Mutating a nanobody against the sulfurtransferase GlpE

The starting design is a nanobody modelled with all three CDR loops against its target, the thiosulfate sulfurtransferase GlpE from Peptostreptococcaceae. Every structure and every change in binding here comes from computation, not experiment.

Target sequence: MLIMNVNILNSRKISEMVKNNEFKLIIDLREEELYLVGHLPEAVNIPTGEINDNLEHIRSITNEGILLYCANGNQSVTVGKVLLLDGFNNIYSLANGIKNYKYELYK

Starting nanobody: QLQLVESGGGLVQAGGSMRLSCAASGSVINAYDGWHRQAPGKQRELVAAILGKATHEDDSVKGRFTISRDNTKNTVYLQMNSLKVEDTAVYYCARPDFGSSPSLEYWGQGTQVTVSS

The predicted pose of the binder on its target:
Amino acid sequence: MLIMNVNILNSRKISEMVKNNEFKLIIDLREEELYLVGHLPEAVNIPTGEINDNLEHIRSITNEGILLYCANGNQSVTVGKVLLLDGFNNIYSLANGIKNYKYELYK
Amino acid sequence: QLQLVESGGGLVQAGGSMRLSCAASGSVINAYDGWHRQAPGKQRELVAAILGKATHEDDSVKGRFTISRDNTKNTVYLQMNSLKVEDTAVYYCARPDFGSSPSLEYWGQGTQVTVSS
């Protein structure tokens, strides 16, 4: 039986995990312009529309321990489900997106 | 019009060390970069990859090779230690263009690494 749930976590829990270096990869799914204004620490930018073409590049780094986030939390859950169906594991999403992230952002 | 240029290859004795460089003509912070190699008569294989701060090195290079990036120089490095004769190959760096649809990959011309016994 496959477990096919994205782990949707709130801002406080995500910030704790970021501080403790618990994600192998953090992906900002927004457009580059928004990423450049502010993003989670250590995040890389891969817009939602480019994810499918880059699945093997992502997999060459890791197939698990991936945090996805977008502006409001909807696209990150959808992309997370695509990753799970494609054989990734332990996929996380920031609840309510970066708009609800209450901790320090990098530029 | 991104261009990638590998350098640093050459002849080295087994057990030695060598660092390859891949200079990019444009700034792509947080890009995926991969080092590949192709030995005579074999298919090209991924050796190491970097995406943001995350790195992966293939099992065949078992902590002997380390990929890193210097964003201020737009350069990706492959540090190769404890070199073996079987590491002899042409080494290429590659970078996908995330902004393209369909996706493009940019490849360097390659640099020869020859490990002598």

Numbering is sequential along each chain, without an antibody scheme. In CDR1, Asn30 hydrogen bonds to target Tyr35, and Tyr32 lies against the target helix carrying His57 and Ser60. In CDR2, Leu51 meets target Leu25, Val44 and Ile61, while Lys53 reaches target Asn21 and Glu42. CDR3 sets Pro96 against target His57 and Phe98 against target Ile46 and Asn54. Each variant is made from, and compared with, the best nanobody so far, called the parent sequence.

Q: Tyr32 in CDR1 rests on target His57 and hydrogen bonds to Ser60. What does Y32W do?

A: Predicted affinity increases greatly, and this variant becomes the parent sequence. Trp32 keeps both contacts and adds a hydrogen bond to the backbone of target His57. The indole probably suits this helix because it combines a broad face with a well-placed NH donor.

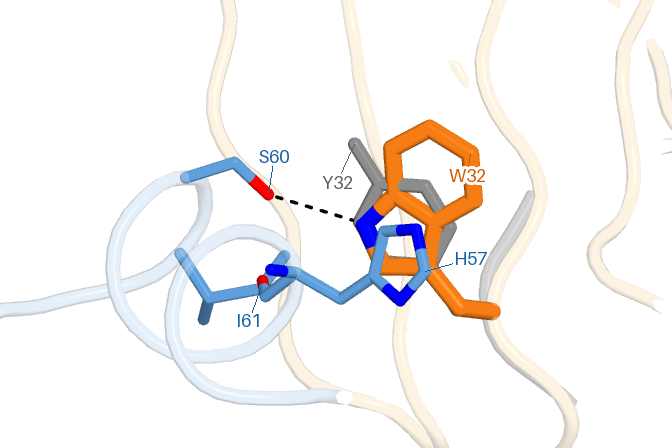
Y32W beside target His57, Ser60 and Ile61, with the old side chain gray, the new one orange and target residues blue. Throughout, dashed lines are the polar contacts of just the one model drawn; the description keeps to bonds found in a majority of the models.

Q: Ile29 in CDR1 has no lasting target contact, and Lys53 in CDR2 forms a salt bridge with target Glu42. How does I29F+K53T fare?

A: It is predicted to bind worse. Phe29 reaches target Leu36, Thr53 replaces the salt bridge with a hydrogen bond, and binder His56 loses contact with target Ser60. Neither mutation can be blamed separately.

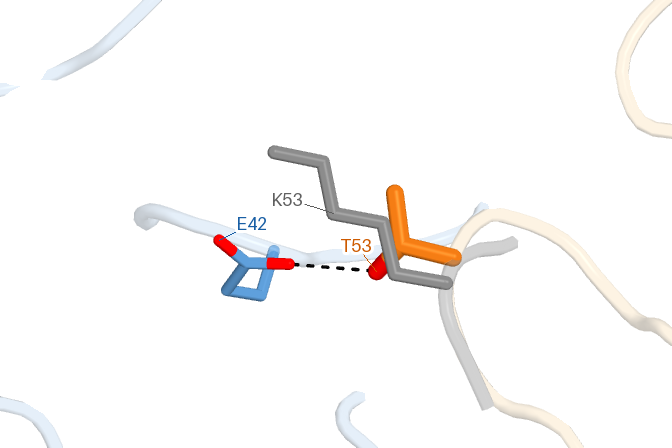
K53T beside target Glu42.

Q: Gly99 in CDR3 makes no consistent contact with the target. What follows from G99S?

A: The mutation is predicted to be neutral and is not kept. Ser99 only grazes target Glu50, probably too lightly to matter.

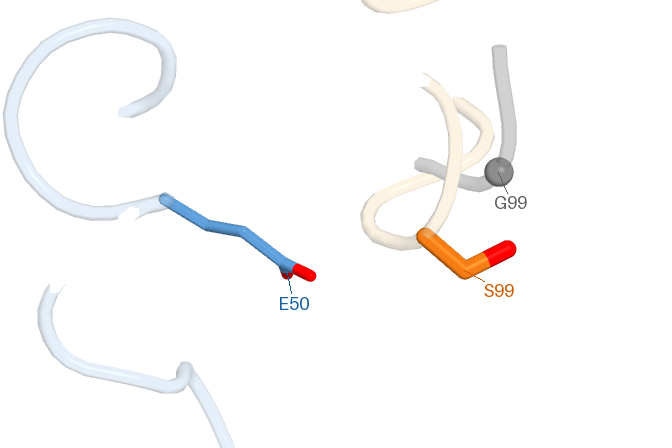
G99S near target Glu50.

Q: Thr55 in CDR2 just brushes target Ile61. What is the effect of T55Y?

A: The calculation disfavors it. Tyr55 still only brushes Ile61, while binder Trp32 gains contact with that residue and binder Leu51 loses target Ile58. The larger ring may disturb nearby packing while adding little of its own.

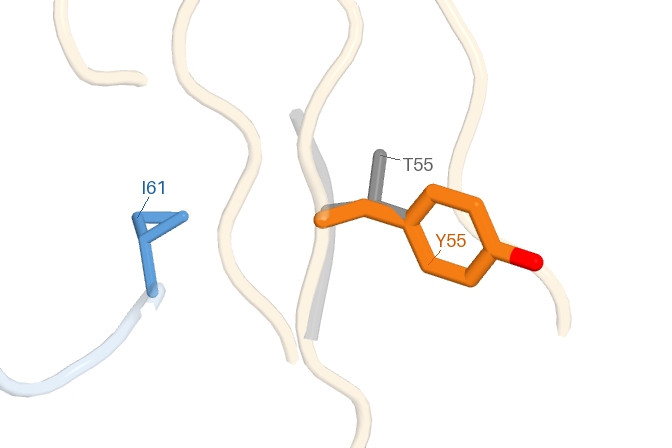
T55Y near target Ile61.

Q: Asn30 in CDR1 hydrogen bonds to target Tyr35, and Leu51 in CDR2 nestles among target Leu25, Val44, Ile58 and Ile61. What happens with N30F+L51Y?

A: The variant is a far poorer predicted binder and cannot be placed reliably on the target. Phenylalanine lacks the amide's hydrogen bonding ability, and tyrosine may be too bulky or polar for the leucine's site. Either mutation, or both, could be responsible.

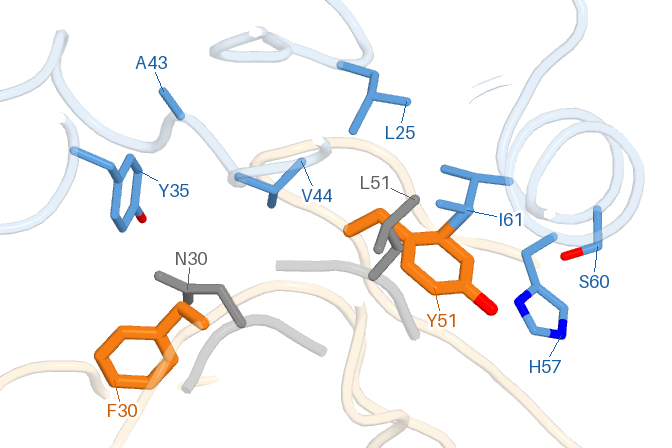
N30F+L51Y with target residues including Leu25, Tyr35, Val44 and Ile61.

Q: Binder Lys53 pairs with target Glu42, while Pro102 in CDR3 has no regular partner. How does K53T+P102G compare with the parent sequence?

A: Predicted affinity decreases sharply. Thr53 hydrogen bonds to Glu42, Gly102 skims target Asp53, and binder Asn30 gains packing against target Tyr35. Losing the salt bridge could contribute, as could loosening CDR3 by exchanging rigid proline for glycine, but these effects are not separated.

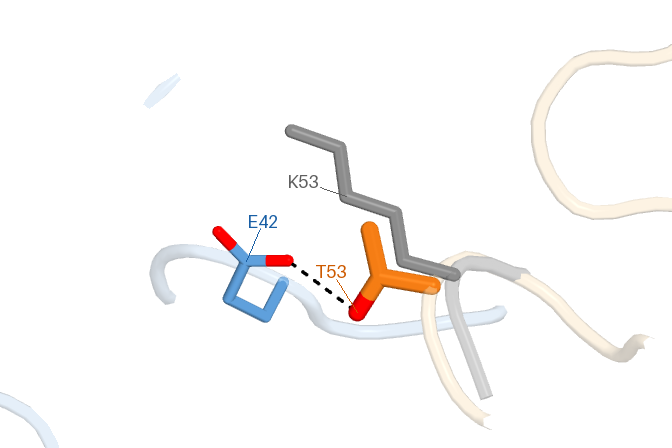
The K53T mutation of K53T+P102G, with target Glu42.

Q: Phe98 in CDR3 leans on target Asn54. What does F98Q do?

A: It is predicted to be deleterious. Gln98 finds no stable contact, and binder Leu51 loses target Ile58. A flexible polar amide probably settles against this surface less readily than a nonpolar side chain.

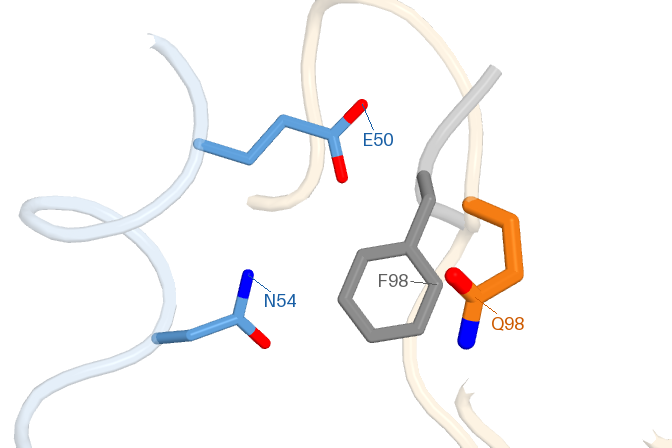
F98Q with target Glu50 and Asn54.

Q: Binder Leu51 contacts target Leu25, Val44, Ile58 and Ile61. What is expected of L51Q?

A: It is strongly disfavored by the calculation, which yields no dependable binding arrangement. Glutamine is close to leucine in size, so polarity is the likely problem. Burying an amide among these hydrocarbon side chains would strip away its water without replacing the hydrogen bonds.

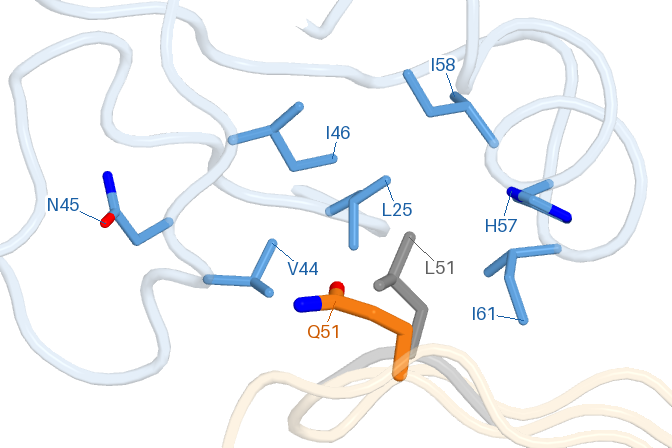
L51Q laid onto the parent's pose, with target residues including Leu25, Val44, Ile58 and Ile61.

Q: Binder Trp32 lies on target His57 and hydrogen bonds to its backbone and to Ser60, while binder Lys53 pairs with target Glu42. How does W32M+K53R fare?

A: It is predicted to bind much worse, and its position on the target is uncertain. Arginine preserves the charge, whereas methionine gives up both ring and donor. That makes W32M the likelier cause, though the pair does not prove it.

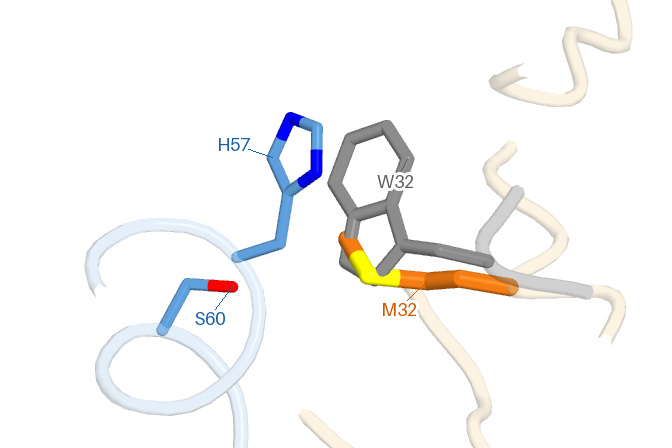
W32M with target His57 and Ser60.

Q: With binder Trp32 again starting against target His57 and Ser60, what does W32N do alone?

A: Predicted affinity decreases steeply, and no trustworthy pose emerges. Asparagine can donate hydrogen bonds, so a donor alone seems insufficient without the indole's reach and flat surface.

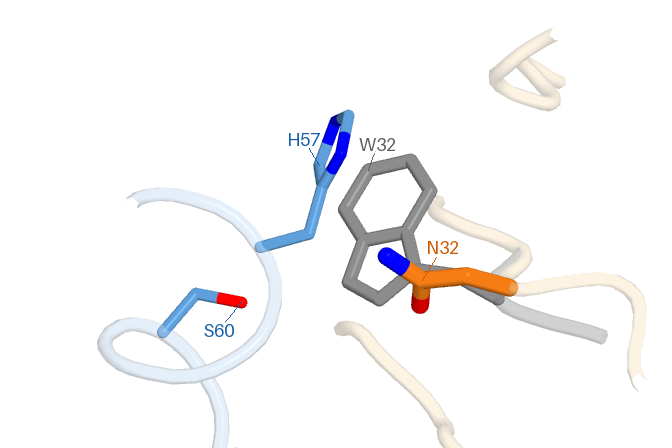
W32N with target His57 and Ser60.

Q: Ala49 in CDR2 lightly touches target Ser60 and Ile61, on the helix where binder Trp32 engages His57 and Ser60. What comes of W32V+A49S?

A: The pair is predicted to be highly deleterious. The nanobody shifts, Val32 holds no lasting contact, and Ser49 only grazes target His57, Ser60 and Ile61. Binder Glu105 also loses its hydrogen bond to His57. Valine is probably too short to replace the indole, although A49S may share the blame.

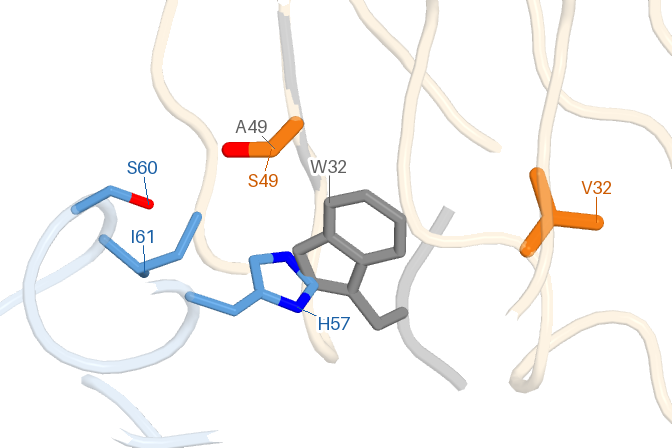
W32V+A49S with the old binder laid onto the new pose, beside target His57, Ser60 and Ile61.

Q: Binder Lys53 forms its salt bridge with target Glu42, and Pro96 in CDR3 sits against target His57. What does K53T+P96V do?

A: This variant is a far better predicted binder and becomes the parent sequence, retaining Y32W. Thr53 hydrogen bonds to Glu42, and Val96 keeps the His57 contact. In CDR1, Ile29 now packs against target Tyr35 and Leu36, and Asn30 against Tyr35. Binder Leu51 loses target Ile58, and binder Glu105 its bond to His57.

Replacing proline may let the loops settle differently. Since K53T also appears in two disfavored variants, P96V is the tempting explanation, but neither mutation is tested alone and the credit belongs to the pair.

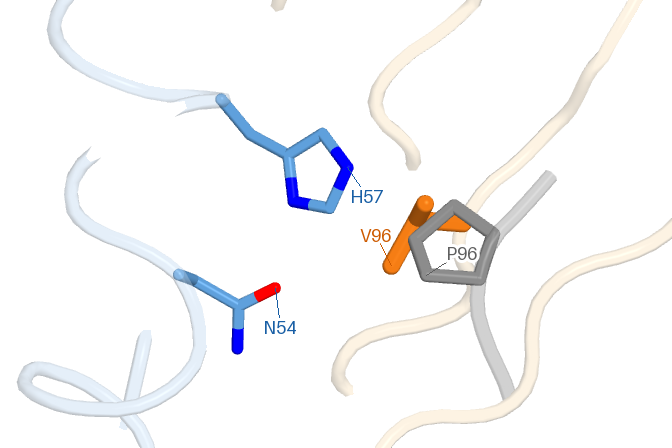
P96V with target Asn54 and His57.

Q: Binder Val96 now rests on target His57. What is the effect of V96G?

A: The variant is predicted to bind worse. Gly96 hardly reaches His57, and although binder Glu105 regains its bond there, binder Ile29 and Asn30 stop packing against target Tyr35. Binder Ser101 also loses a hydrogen bond to target Glu50. A side chain at 96 appears to support contacts well beyond its own.

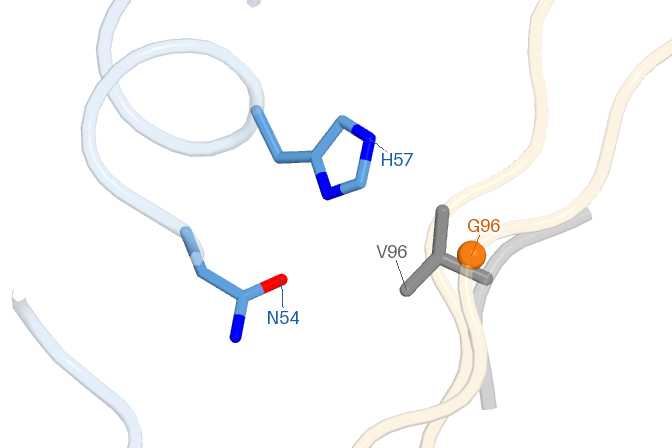
V96G with target Asn54 and His57.

Q: Val28 in CDR1 has no persistent target contact. How does V28T fare?

A: Predicted affinity is essentially unchanged, and the parent sequence stays. Thr28 also remains off the target, which probably explains the tolerance, even though neighboring Ile29 loses contact with target Tyr35.

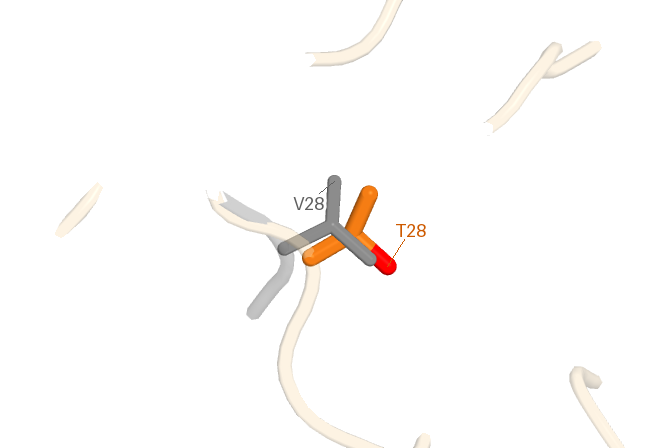
V28T, with no target residue close enough to be drawn.

Q: Binder Trp32 still covers target His57, hydrogen bonding to its backbone and to Ser60. What happens with W32F?

A: The calculation disfavors it. Phe32 lies against target His57 and Ile61 but makes neither hydrogen bond. An aromatic ring seems enough to preserve packing, while tryptophan supplies polar contacts as well.

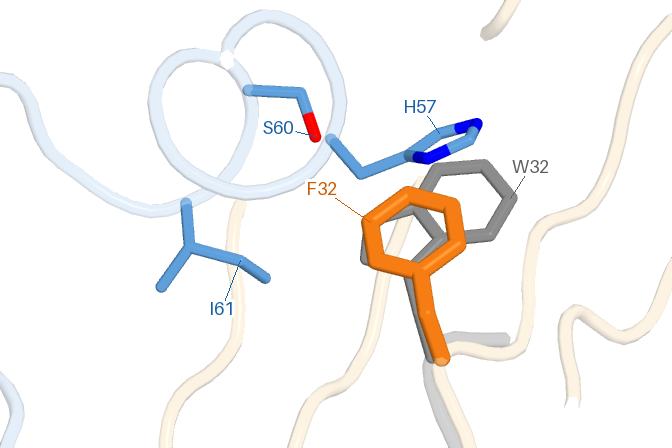
W32F with target His57, Ser60 and Ile61.

Q: His56 in CDR2 lies against target Ser60 and Ile61, and binder Pro102 skims target Glu50. What follows from H56Y+P102G?

A: Predicted affinity decreases. Tyr56 keeps the same partners, and the Gly102 backbone hydrogen bonds to Glu50. However, binder Ser101 loses its bond to Glu50, and binder Ile29 loses target Tyr35. Both variants containing P102G are disfavored, which hints at a cost of loop flexibility, but neither isolates it.

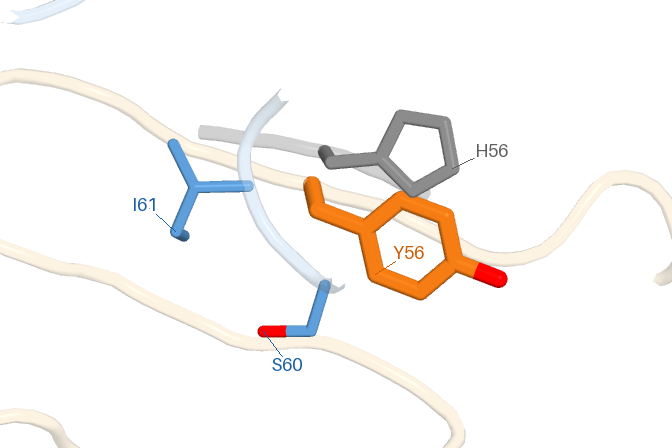
H56Y with target Ser60 and Ile61.

Q: Gly52 in CDR2 makes glancing contact with target Val44. What does G52Q do?

A: It gives a poorer predicted binder, even though Gln52 hydrogen bonds to target Tyr35 and the backbone of target Ala43. The contacts do not explain this result. Possibly the loop needs a backbone shape that glycine adopts more easily.

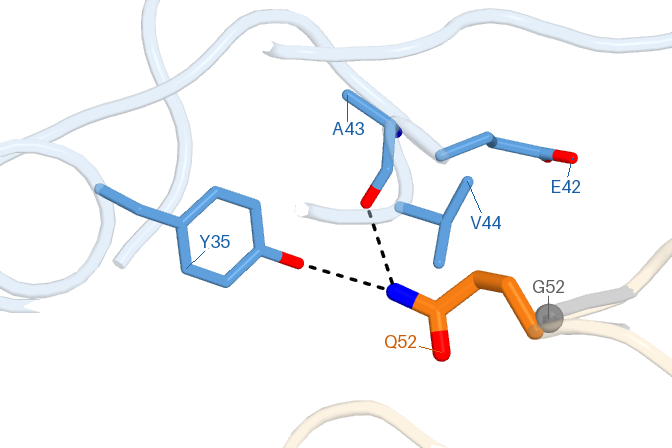
G52Q with target Tyr35, Glu42, Ala43 and Val44.

Q: Binder Phe98 now contacts target Ile46 and Asn54. What is the effect of F98V?

A: It is predicted to be neutral, and the parent sequence keeps Phe98. Val98 reaches the same target residues. Taken with F98Q, this suggests that nonpolar character matters more here than an aromatic ring.

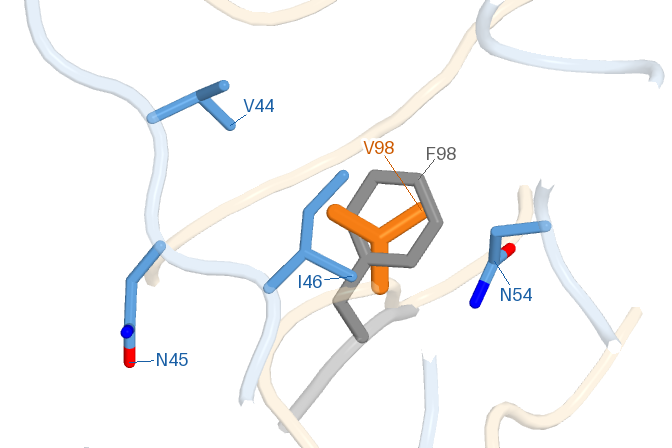
F98V with target Val44, Asn45, Ile46 and Asn54.

The best design overall is Y32W+K53T+P96V. It is predicted to bind far better than the starting nanobody, and its interface is modelled with confidence.

Final nanobody: QLQLVESGGGLVQAGGSMRLSCAASGSVINAWDGWHRQAPGKQRELVAAILGTATHEDDSVKGRFTISRDNTKNTVYLQMNSLKVEDTAVYYCARVDFGSSPSLEYWGQGTQVTVSS

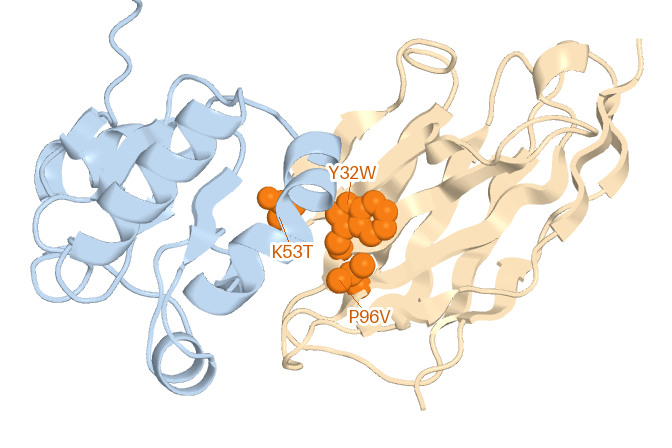
The final complex, with the target pale blue, the binder pale orange and side chains that differ from the start as orange spheres.

Against this target, the predictions favor a binder built around Trp32 and Leu51. Position 32 does best with a large aromatic side chain that both covers target His57 and hydrogen bonds to its backbone and to Ser60. Position 51 appears to need an aliphatic side chain for the patch where target strand residues Leu25 and Val44 meet Ile61 of the helix.

Around these, the predictions favor Val96 against target His57 together with Thr53 bonded to target Glu42, and a nonpolar residue at 98, either phenylalanine or valine, against target Ile46 and Asn54. In the final model, binder Ile29 covers target Tyr35 and Leu36, binder Asn30 bonds to target Tyr35 and the Asn45 backbone, and binder His56 rests on target Ser60 and Ile61. Binder Ser101 and Ser103 provide hydrogen bonds to target Glu50.

The calculations argue against shrinking Trp32, placing glutamine at 51 or 98, removing the side chain at 96, or enlarging Gly52 to glutamine or Thr55 to tyrosine. Glycine at 102 is suspect, on weaker evidence. Small changes at binder positions 28 and 99 are tolerated without predicted gain, and an added hydrogen bond does not by itself ensure better predicted binding.